# A nanobody against a YhbY family protein

A valine near the start of a helix offered a binder two things at once: a nonpolar side chain to lean on and a backbone open to hydrogen bonding. It belonged to the target, a putative RNA-binding protein of the YhbY family from Bombilactobacillus.

Target sequence: MLNKQQQRFLKKRAQKLPASLQIGKNGLAVTNLEQLQQQLNNQELVKVSVLQNAIVSPIDVITAVQNFDRRILKIQAIGRVIVFYKRAPQKAKRNLSLEVDQIR

Starting nanobody: QVQLVQSGGGLVQAGGSLRLSCAASVRLDYLSSMGWYRQAPGKQRELVADIDYRDDTNYADSGKGRFTISRDNAKNTVYLQMNRLKPEDTAVYYCHAKLLGGPRREAWGQGTQVTVSS

Predicted structure:
């Protein structure tokens, strides 16, 4: 799907990205998955923080996210921070994915 | 961590009805599914009905058409309405839940006896 150069580009872009979604002590809720999907549909790259007191692991979150929407790709997981990427389904929202597509 | 508290059950005449309740210690949108299993003496535990977070329901053939599963998100509770009960419905009924985020995390209720006399 993504080649190594595209992945490196996305990891670099994510360095300054603030976490816009946090998974707390009660674990993962459907509303968390819906919010992530909405954010990805609009901005194509989202950073998620799994709080230290969460009852789910980062691996659990990655698995649940990908089962929820198969088009969501994990770009990076460092500690309890995960970066997800998704090409926006609406062409008008495709900004980052157009940049990614130009990378060989 | 997720606790499930069951209520309802008891003794009822054949043809009667019972409603089982199961209250979760967390909001239901943290759960991928909830439902009931049952176990009669000498038999394996079997699914009766479940409902997932999308409100998709699944019923075992033994109760199909007689049993209805529903949920009340405001009360963190799932209900099993059992109508036209038969002696073969006699069993211990266990509430079951799976956490959203993988099937590894499950919770079981304490069990409640349902006895249907002829």
């Amino acid at each position: 799907m993504l080649n190594k150069q595209q992945q490196r580009f996305l990891k670099k872009r994510a360095q300054k990205l603030p976490a816009s979604l946090q998974i707390g002590k009660n674990g993962l809720a459907v509303t968390n998955l819906e919010q992530l999907q909405q954010q990805l549909n609009n901005q194509e790259l989202v950073k998620v923080s799994v709080l230290q007191n969460a009852i789910v692991s980062p691996i659990d979150v990655i698995t649940a996210v990908q089962n929820f929407d198969r088009r969501i790709l994990k770009i990076q997981a460092i500690g309890r921070v995960i970066v997800f990427y998704k090409r926006a389904p609406q062409k008008a929202k495709r900004n980052l994915s157009l940049e990614v597509d130009q990378i060989r | 961590q997720v606790q499930l508290v069951q209520s309802g059950g008891g003794l009822v005449q054949a043809g009667g009805s019972l409603r089982l309740s199961c209250a979760a210690s967390v909001r239901l949108d943290y759960l991928s599914s909830m439902g009931w299993y049952r176990q009669a003496p000498g038999k394996q535990r079997e699914l009766v009905a479940d409902i997932d977070y999308r409100d998709d329901t699944n019923y075992a053939d033994s109760g199909k058409g007689r049993f209805t599963i529903s949920r009340d998100n405001a009360k963190n509770t799932v209900y099993l309405q059992m109508n036209r009960l038969k002696p073969e419905d006699t069993a211990v009924y266990y509430c079951h839940a799976k956490l959203l985020g993988g099937p590894r995390r499950e919770a079981w209720g304490q069990g409640t006896q349902v006895t249907v006399s002829s």

All structures and binding effects here were a prediction model's estimates, presumably sensible but never measured. Numbering runs sequentially along each chain and follows no antibody scheme.

That valine, target V30, lay against binder D29 in CDR1, Y53 in CDR2 and L100 in CDR3. Binder Y30 covered the target loop from N26 to A29, while binder R104 formed a salt bridge with target D60 and binder R105 met target I55. In each round, a script made swaps in the incumbent, the best design so far.

## Round 1: D to L at position 29, Y to F at position 53

When D to L at position 29 and Y to F at position 53 were introduced, the predicted verdict was severe impairment. Both original residues had rested on target V30, and binder D29 had shared a backbone hydrogen bond with it. The variant could not be placed reliably and was dropped. Both swaps removed polar groups, but their effects could not be separated.

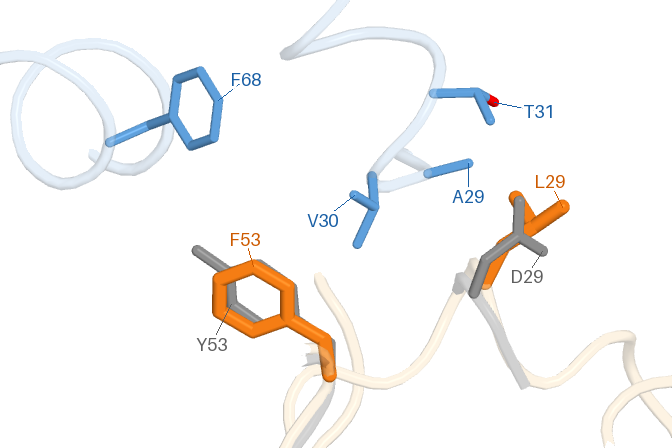
D to L at position 29 and Y to F at position 53, overlaid on the earlier pose, with old side chains gray, new ones orange and target A29, V30, T31 and F68 blue. Here and below, any dashes link polar atoms that lie close in one sampled model; a bond that most other predictions lack is treated as absent in the text.

## Round 2: Y to H at position 30

The binder with Y to H at position 30 was predicted to be a hit comparable to the incumbent, which stayed. Tyrosine had lain along target N26, G27, L28 and A29, whereas the smaller histidine reached only A29. A new contact between binder Y53 and target F68 may have offset the loss.

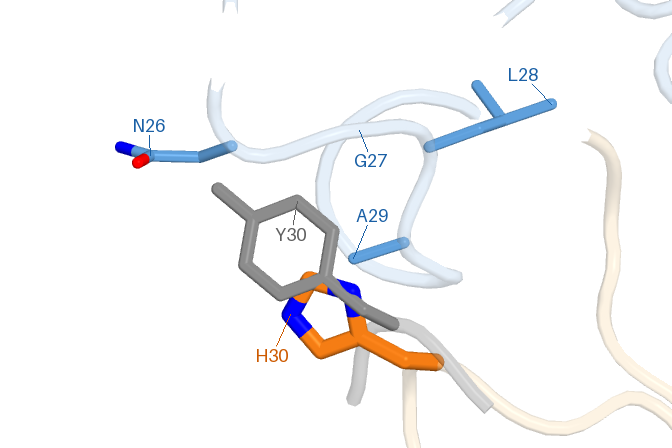
Y to H at position 30, beside target N26, G27, L28 and A29.

## Round 3: D to E at position 29

With D to E at position 29 installed, the nanobody was modelled as a roughly equivalent binder, and aspartate stayed. The longer acid kept the backbone bond to target V30 but leaned on target A29 instead. Binder Y53 reached target F68 and the backbone of binder G102 bonded to target D60, while binder R105 lost its hydrogen bond to target I55. These changes plausibly cancelled out.

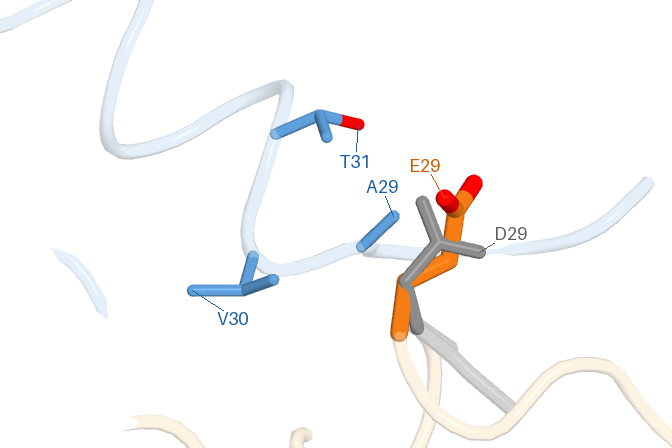
D to E at position 29, beside target A29, V30 and T31.

## Round 4: D to Y at position 29, L to M at position 100

Swapping D to Y at position 29 and L to M at position 100 greatly weakened predicted binding, and neither was kept. Binder D29 had held target V30, and binder L100 had nestled among target L28, A29, V30 and L33. No dependable complex emerged, so the cause could have been the bulky ring, the more flexible methionine or both.

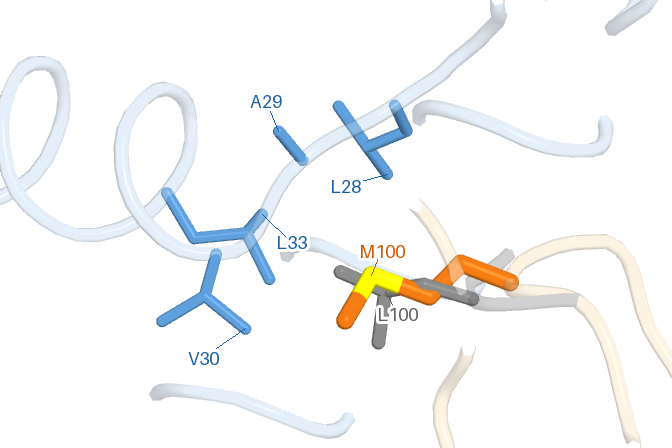
L to M at position 100, overlaid on the earlier pose, with target L28, A29, V30 and L33.

## Round 5: G to A at position 102

For G to A at position 102, the computed verdict was improvement, and the variant became the incumbent. This CDR3 glycine had made no lasting target contact, and alanine only grazed target V56. So light a touch explained little, although alanine may also have helped by restricting the loop's backbone.

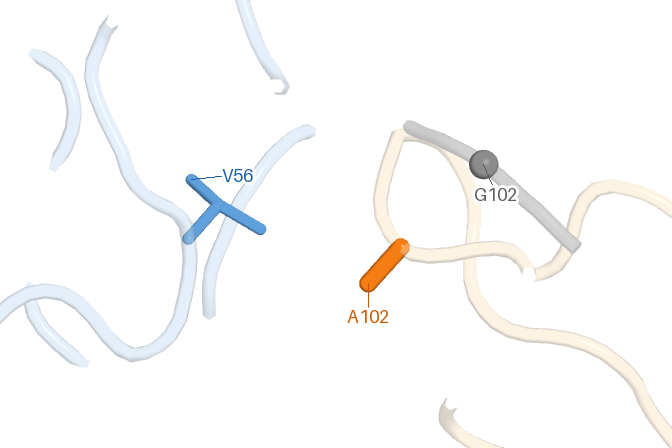
G to A at position 102, near target V56.

## Round 6: V to P at position 26

The binder carrying V to P at position 26 was a far weaker predicted hit than the incumbent and was set aside. The valine had no regular partner on the target, yet its replacement left the binding mode uncertain. Proline constrains the backbone and lacks an amide hydrogen, so it may have distorted CDR1 just ahead of its contact residues.

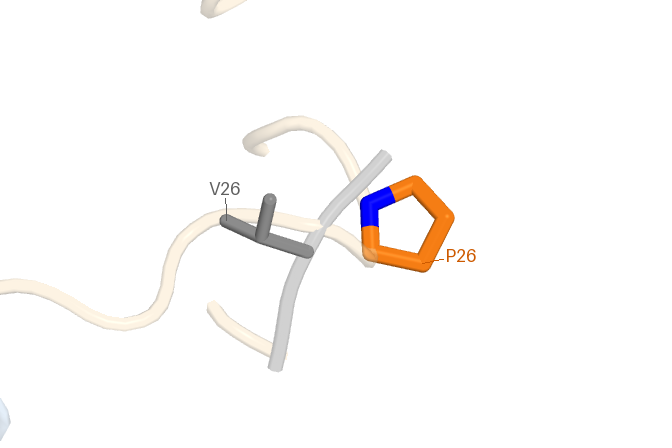
V to P at position 26, with no target residue near enough to draw.

## Round 7: Y to M at position 53, G to L at position 101

With Y to M at position 53 and G to L at position 101 in place, the nanobody was a markedly inferior binder in the prediction. Binder Y53 had pressed on target V30, and binder G101 in CDR3 had skimmed target L28, D60 and A64. The variant found no convincing placement and was discarded. Losing the ring or crowding the loop could each have been responsible.

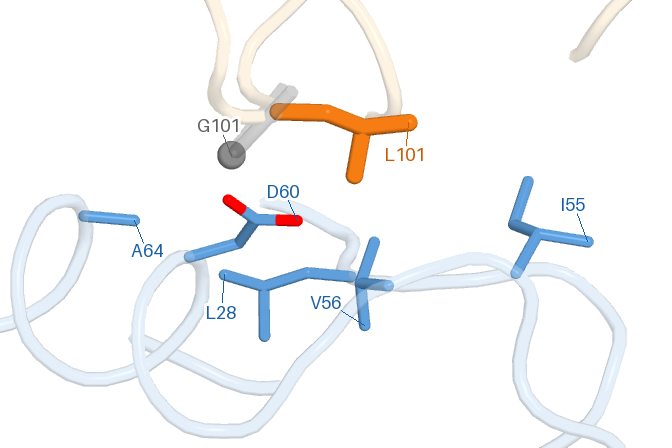
G to L at position 101, with target L28, I55, V56, D60 and A64.

## Round 8: G to V at position 101

Swapping G to V at position 101 sharply weakened modelled binding, so glycine stayed. Its light contacts with target L28, D60 and A64 gave way to an uncertain complex. This single swap suggested that CDR3 passed too close to the target for a branched side chain, or needed a bend that glycine adopts easily.

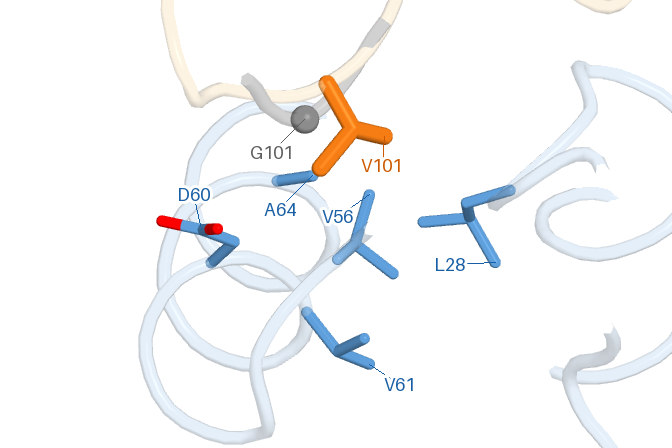
G to V at position 101, with target L28, V56, D60, V61 and A64.

## Round 9: L to F at position 31, D to N at position 52

When L to F at position 31 and D to N at position 52 were introduced, the predicted verdict was improvement, and both were carried forward. Neither position engaged the target consistently before or after, so contacts did not explain the gain. A larger CDR1 side chain or the loss of a CDR2 charge might have settled the loops, but neither swap was tested alone.

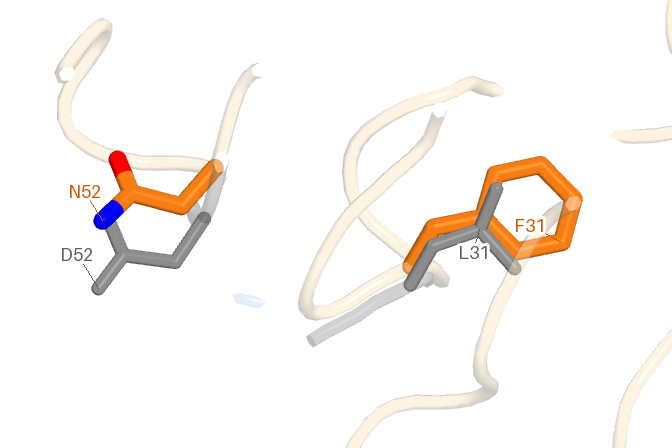
L to F at position 31 and D to N at position 52, with no target residue within drawing range.

## Round 10: Y to F at position 30

The binder with Y to F at position 30 was computed to be about as good a hit as the incumbent, which kept its tyrosine. Phenylalanine covered the same target stretch, N26 to A29, and binder V26 gained a contact with target N26. The hydroxyl therefore appeared dispensable.

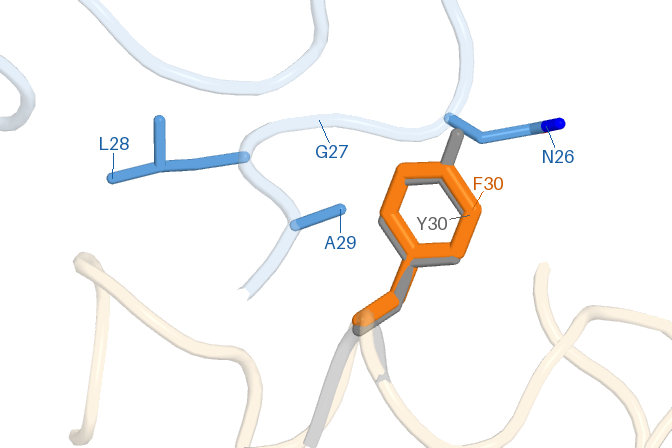
Y to F at position 30, beside target N26, G27, L28 and A29.

## Round 11: D to E at position 29

With D to E at position 29 installed in the updated incumbent, the prediction was an inferior binder, and the swap was rejected. By now binder D29 also formed a hydrogen bond with target T31. Glutamate preserved the contacts with target V30 but lost that bond, though binder Y53 again reached target F68. The swap had been neutral in round 3, perhaps because there had been no such bond to lose.

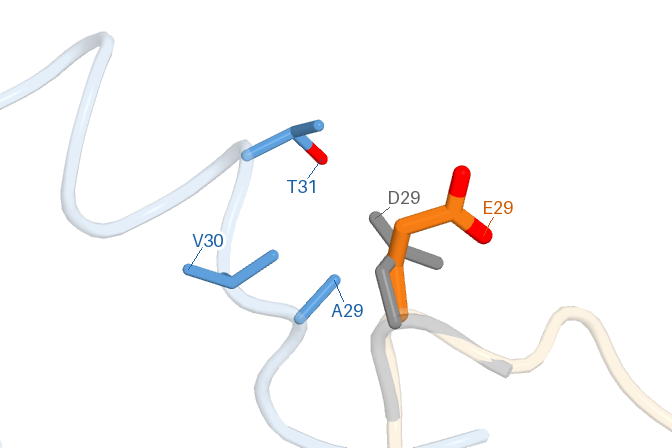
D to E at position 29, near target A29, V30 and T31.

## Round 12: L to F at position 100, R to T at position 105

Together, L to F at position 100 and R to T at position 105 weakened predicted binding, and the incumbent stood. Phenylalanine met the same target residues as leucine: L28, A29, V30 and L33. The short threonine lost both arginine's packing against target I55 and its hydrogen bond to that residue's backbone. This was the visible loss, but the ring could also have carried a cost.

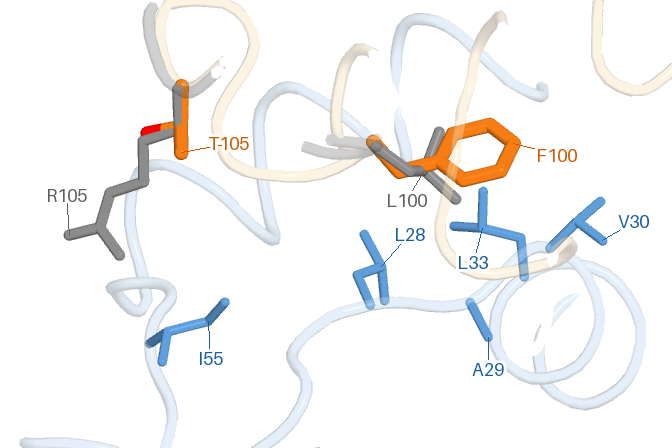
L to F at position 100 and R to T at position 105, with target L28, A29, V30, L33 and I55.

## Round 13: L to Y at position 99

Once L to Y at position 99 was introduced, the modelled verdict was improvement, giving a new incumbent. This CDR3 leucine had only brushed target I55, whereas tyrosine settled against it. The broad ring probably covered more of the isoleucine's nonpolar surface.

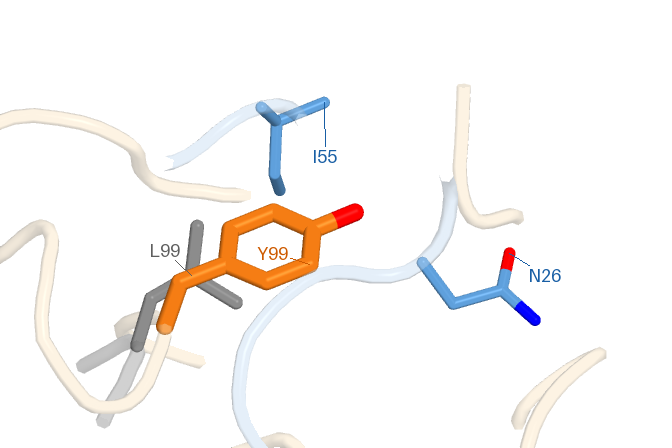
L to Y at position 99, with target N26 and I55.

## Round 14: D to N at position 29

The binder with D to N at position 29 was a weaker predicted hit than the incumbent and was not kept. Asparagine retained the contacts with target V30 and a hydrogen bond to target T31, but lost the bond to the T31 backbone. Binder R27 also lost its bond to that threonine. A carboxylate suits the free backbone amides at the start of a helix, which may explain why a neutral group of similar size fell short.

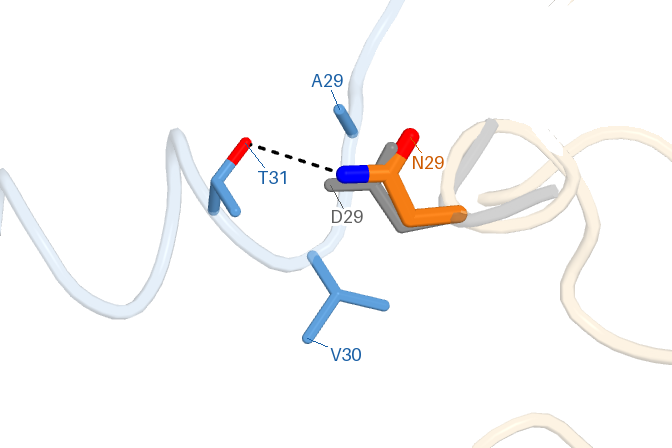
D to N at position 29, beside target A29, V30 and T31.

## Round 15: L to F at position 100

With L to F at position 100 installed alone, the nanobody was computed to be an inferior binder, so leucine remained. The ring kept target L28, A29 and V30 but lost L33, and binder D29 lost its bond to the target T31 backbone. Since phenylalanine had reached target L33 in round 12, an awkward overall fit seemed likelier than dependence on that contact.

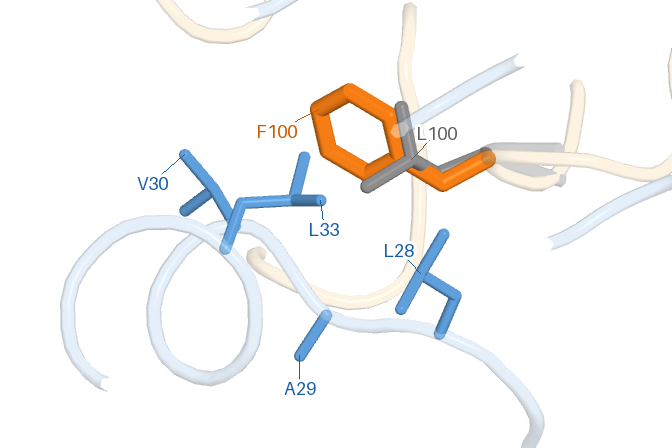
L to F at position 100, with target L28, A29, V30 and L33.

## Round 16: R to L at position 105

Swapping R to L at position 105 strengthened predicted binding and was adopted. By this stage the arginine rested on target I55 without a hydrogen bond. Leucine kept that contact, binder R104 regained its salt bridge with target D60, and binder D29 added a bond to the target V30 backbone. Leucine presumably suited the nonpolar isoleucine while offering the reach that threonine had lacked.

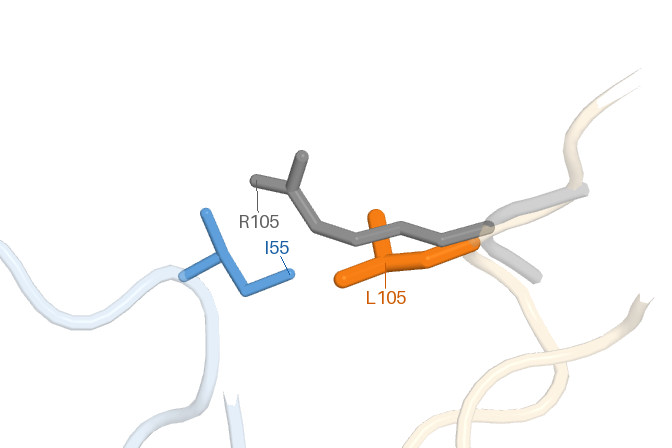
R to L at position 105, beside target I55.

## Round 17: G to R at position 101

For G to R at position 101, the predicted verdict was severe impairment, and glycine was retained. It had lightly touched target L28, D60 and A64. Arginine might in principle have paired with the acid, but no trustworthy complex formed. As with valine and leucine, crowding or backbone strain was a plausible cause.

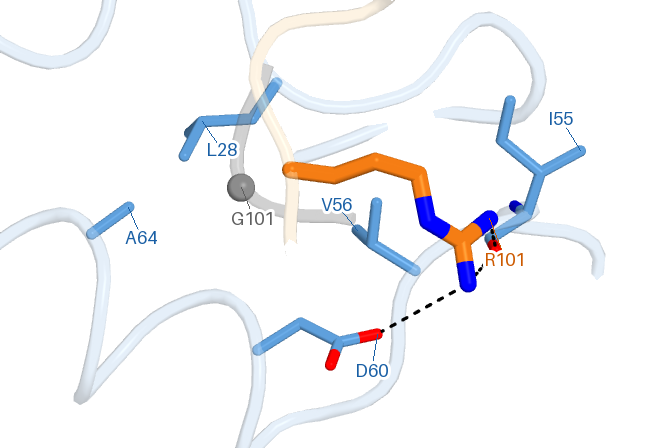
G to R at position 101, with target L28, I55, V56, D60 and A64.

## The accumulated swaps

The best design overall came from round 16: QVQLVQSGGGLVQAGGSLRLSCAASVRLDYFSSMGWYRQAPGKQRELVADINYRDDTNYADSGKGRFTISRDNAKNTVYLQMNRLKPEDTAVYYCHAKYLGAPRLEAWGQGTQVTVSS

It combined L to F at position 31, D to N at position 52, L to Y at position 99, G to A at position 102 and R to L at position 105. It was predicted to be a far better binder than the starting nanobody, and its interface was modelled with confidence.

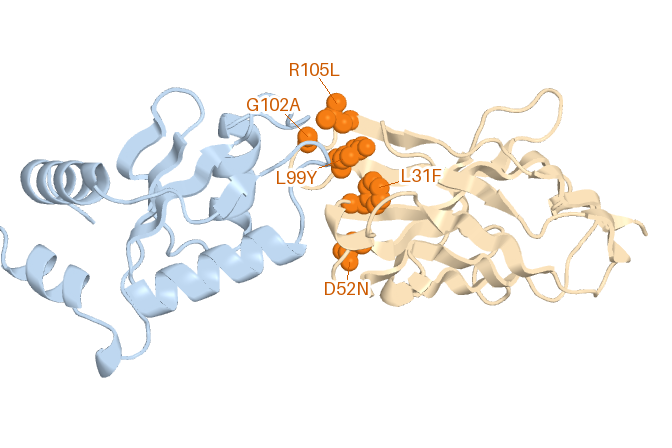
The final complex, with the target pale blue, the binder pale orange and side chains that differ from the start as orange spheres.

## What the predictions favored

At target V30 and T31, the predictions favored a short, charged hydrogen-bond acceptor, aspartate, at binder position 29. Around it they favored leucine over phenylalanine at binder position 100 and accepted tyrosine, phenylalanine or histidine at position 30. Binder Y53 stayed against the valine, though it was never varied alone.

At target I55, they favored nonpolar cover from tyrosine at binder position 99 and leucine at 105, with binder R104 paired to target D60 nearby. Alanine at binder position 102 and the combination of F31 and N52 helped despite little or no direct contact.

The predictions argued against lengthening or neutralizing the binder's acid at position 29 and, most strongly, against proline at position 26 or a bulky replacement for glycine at position 101.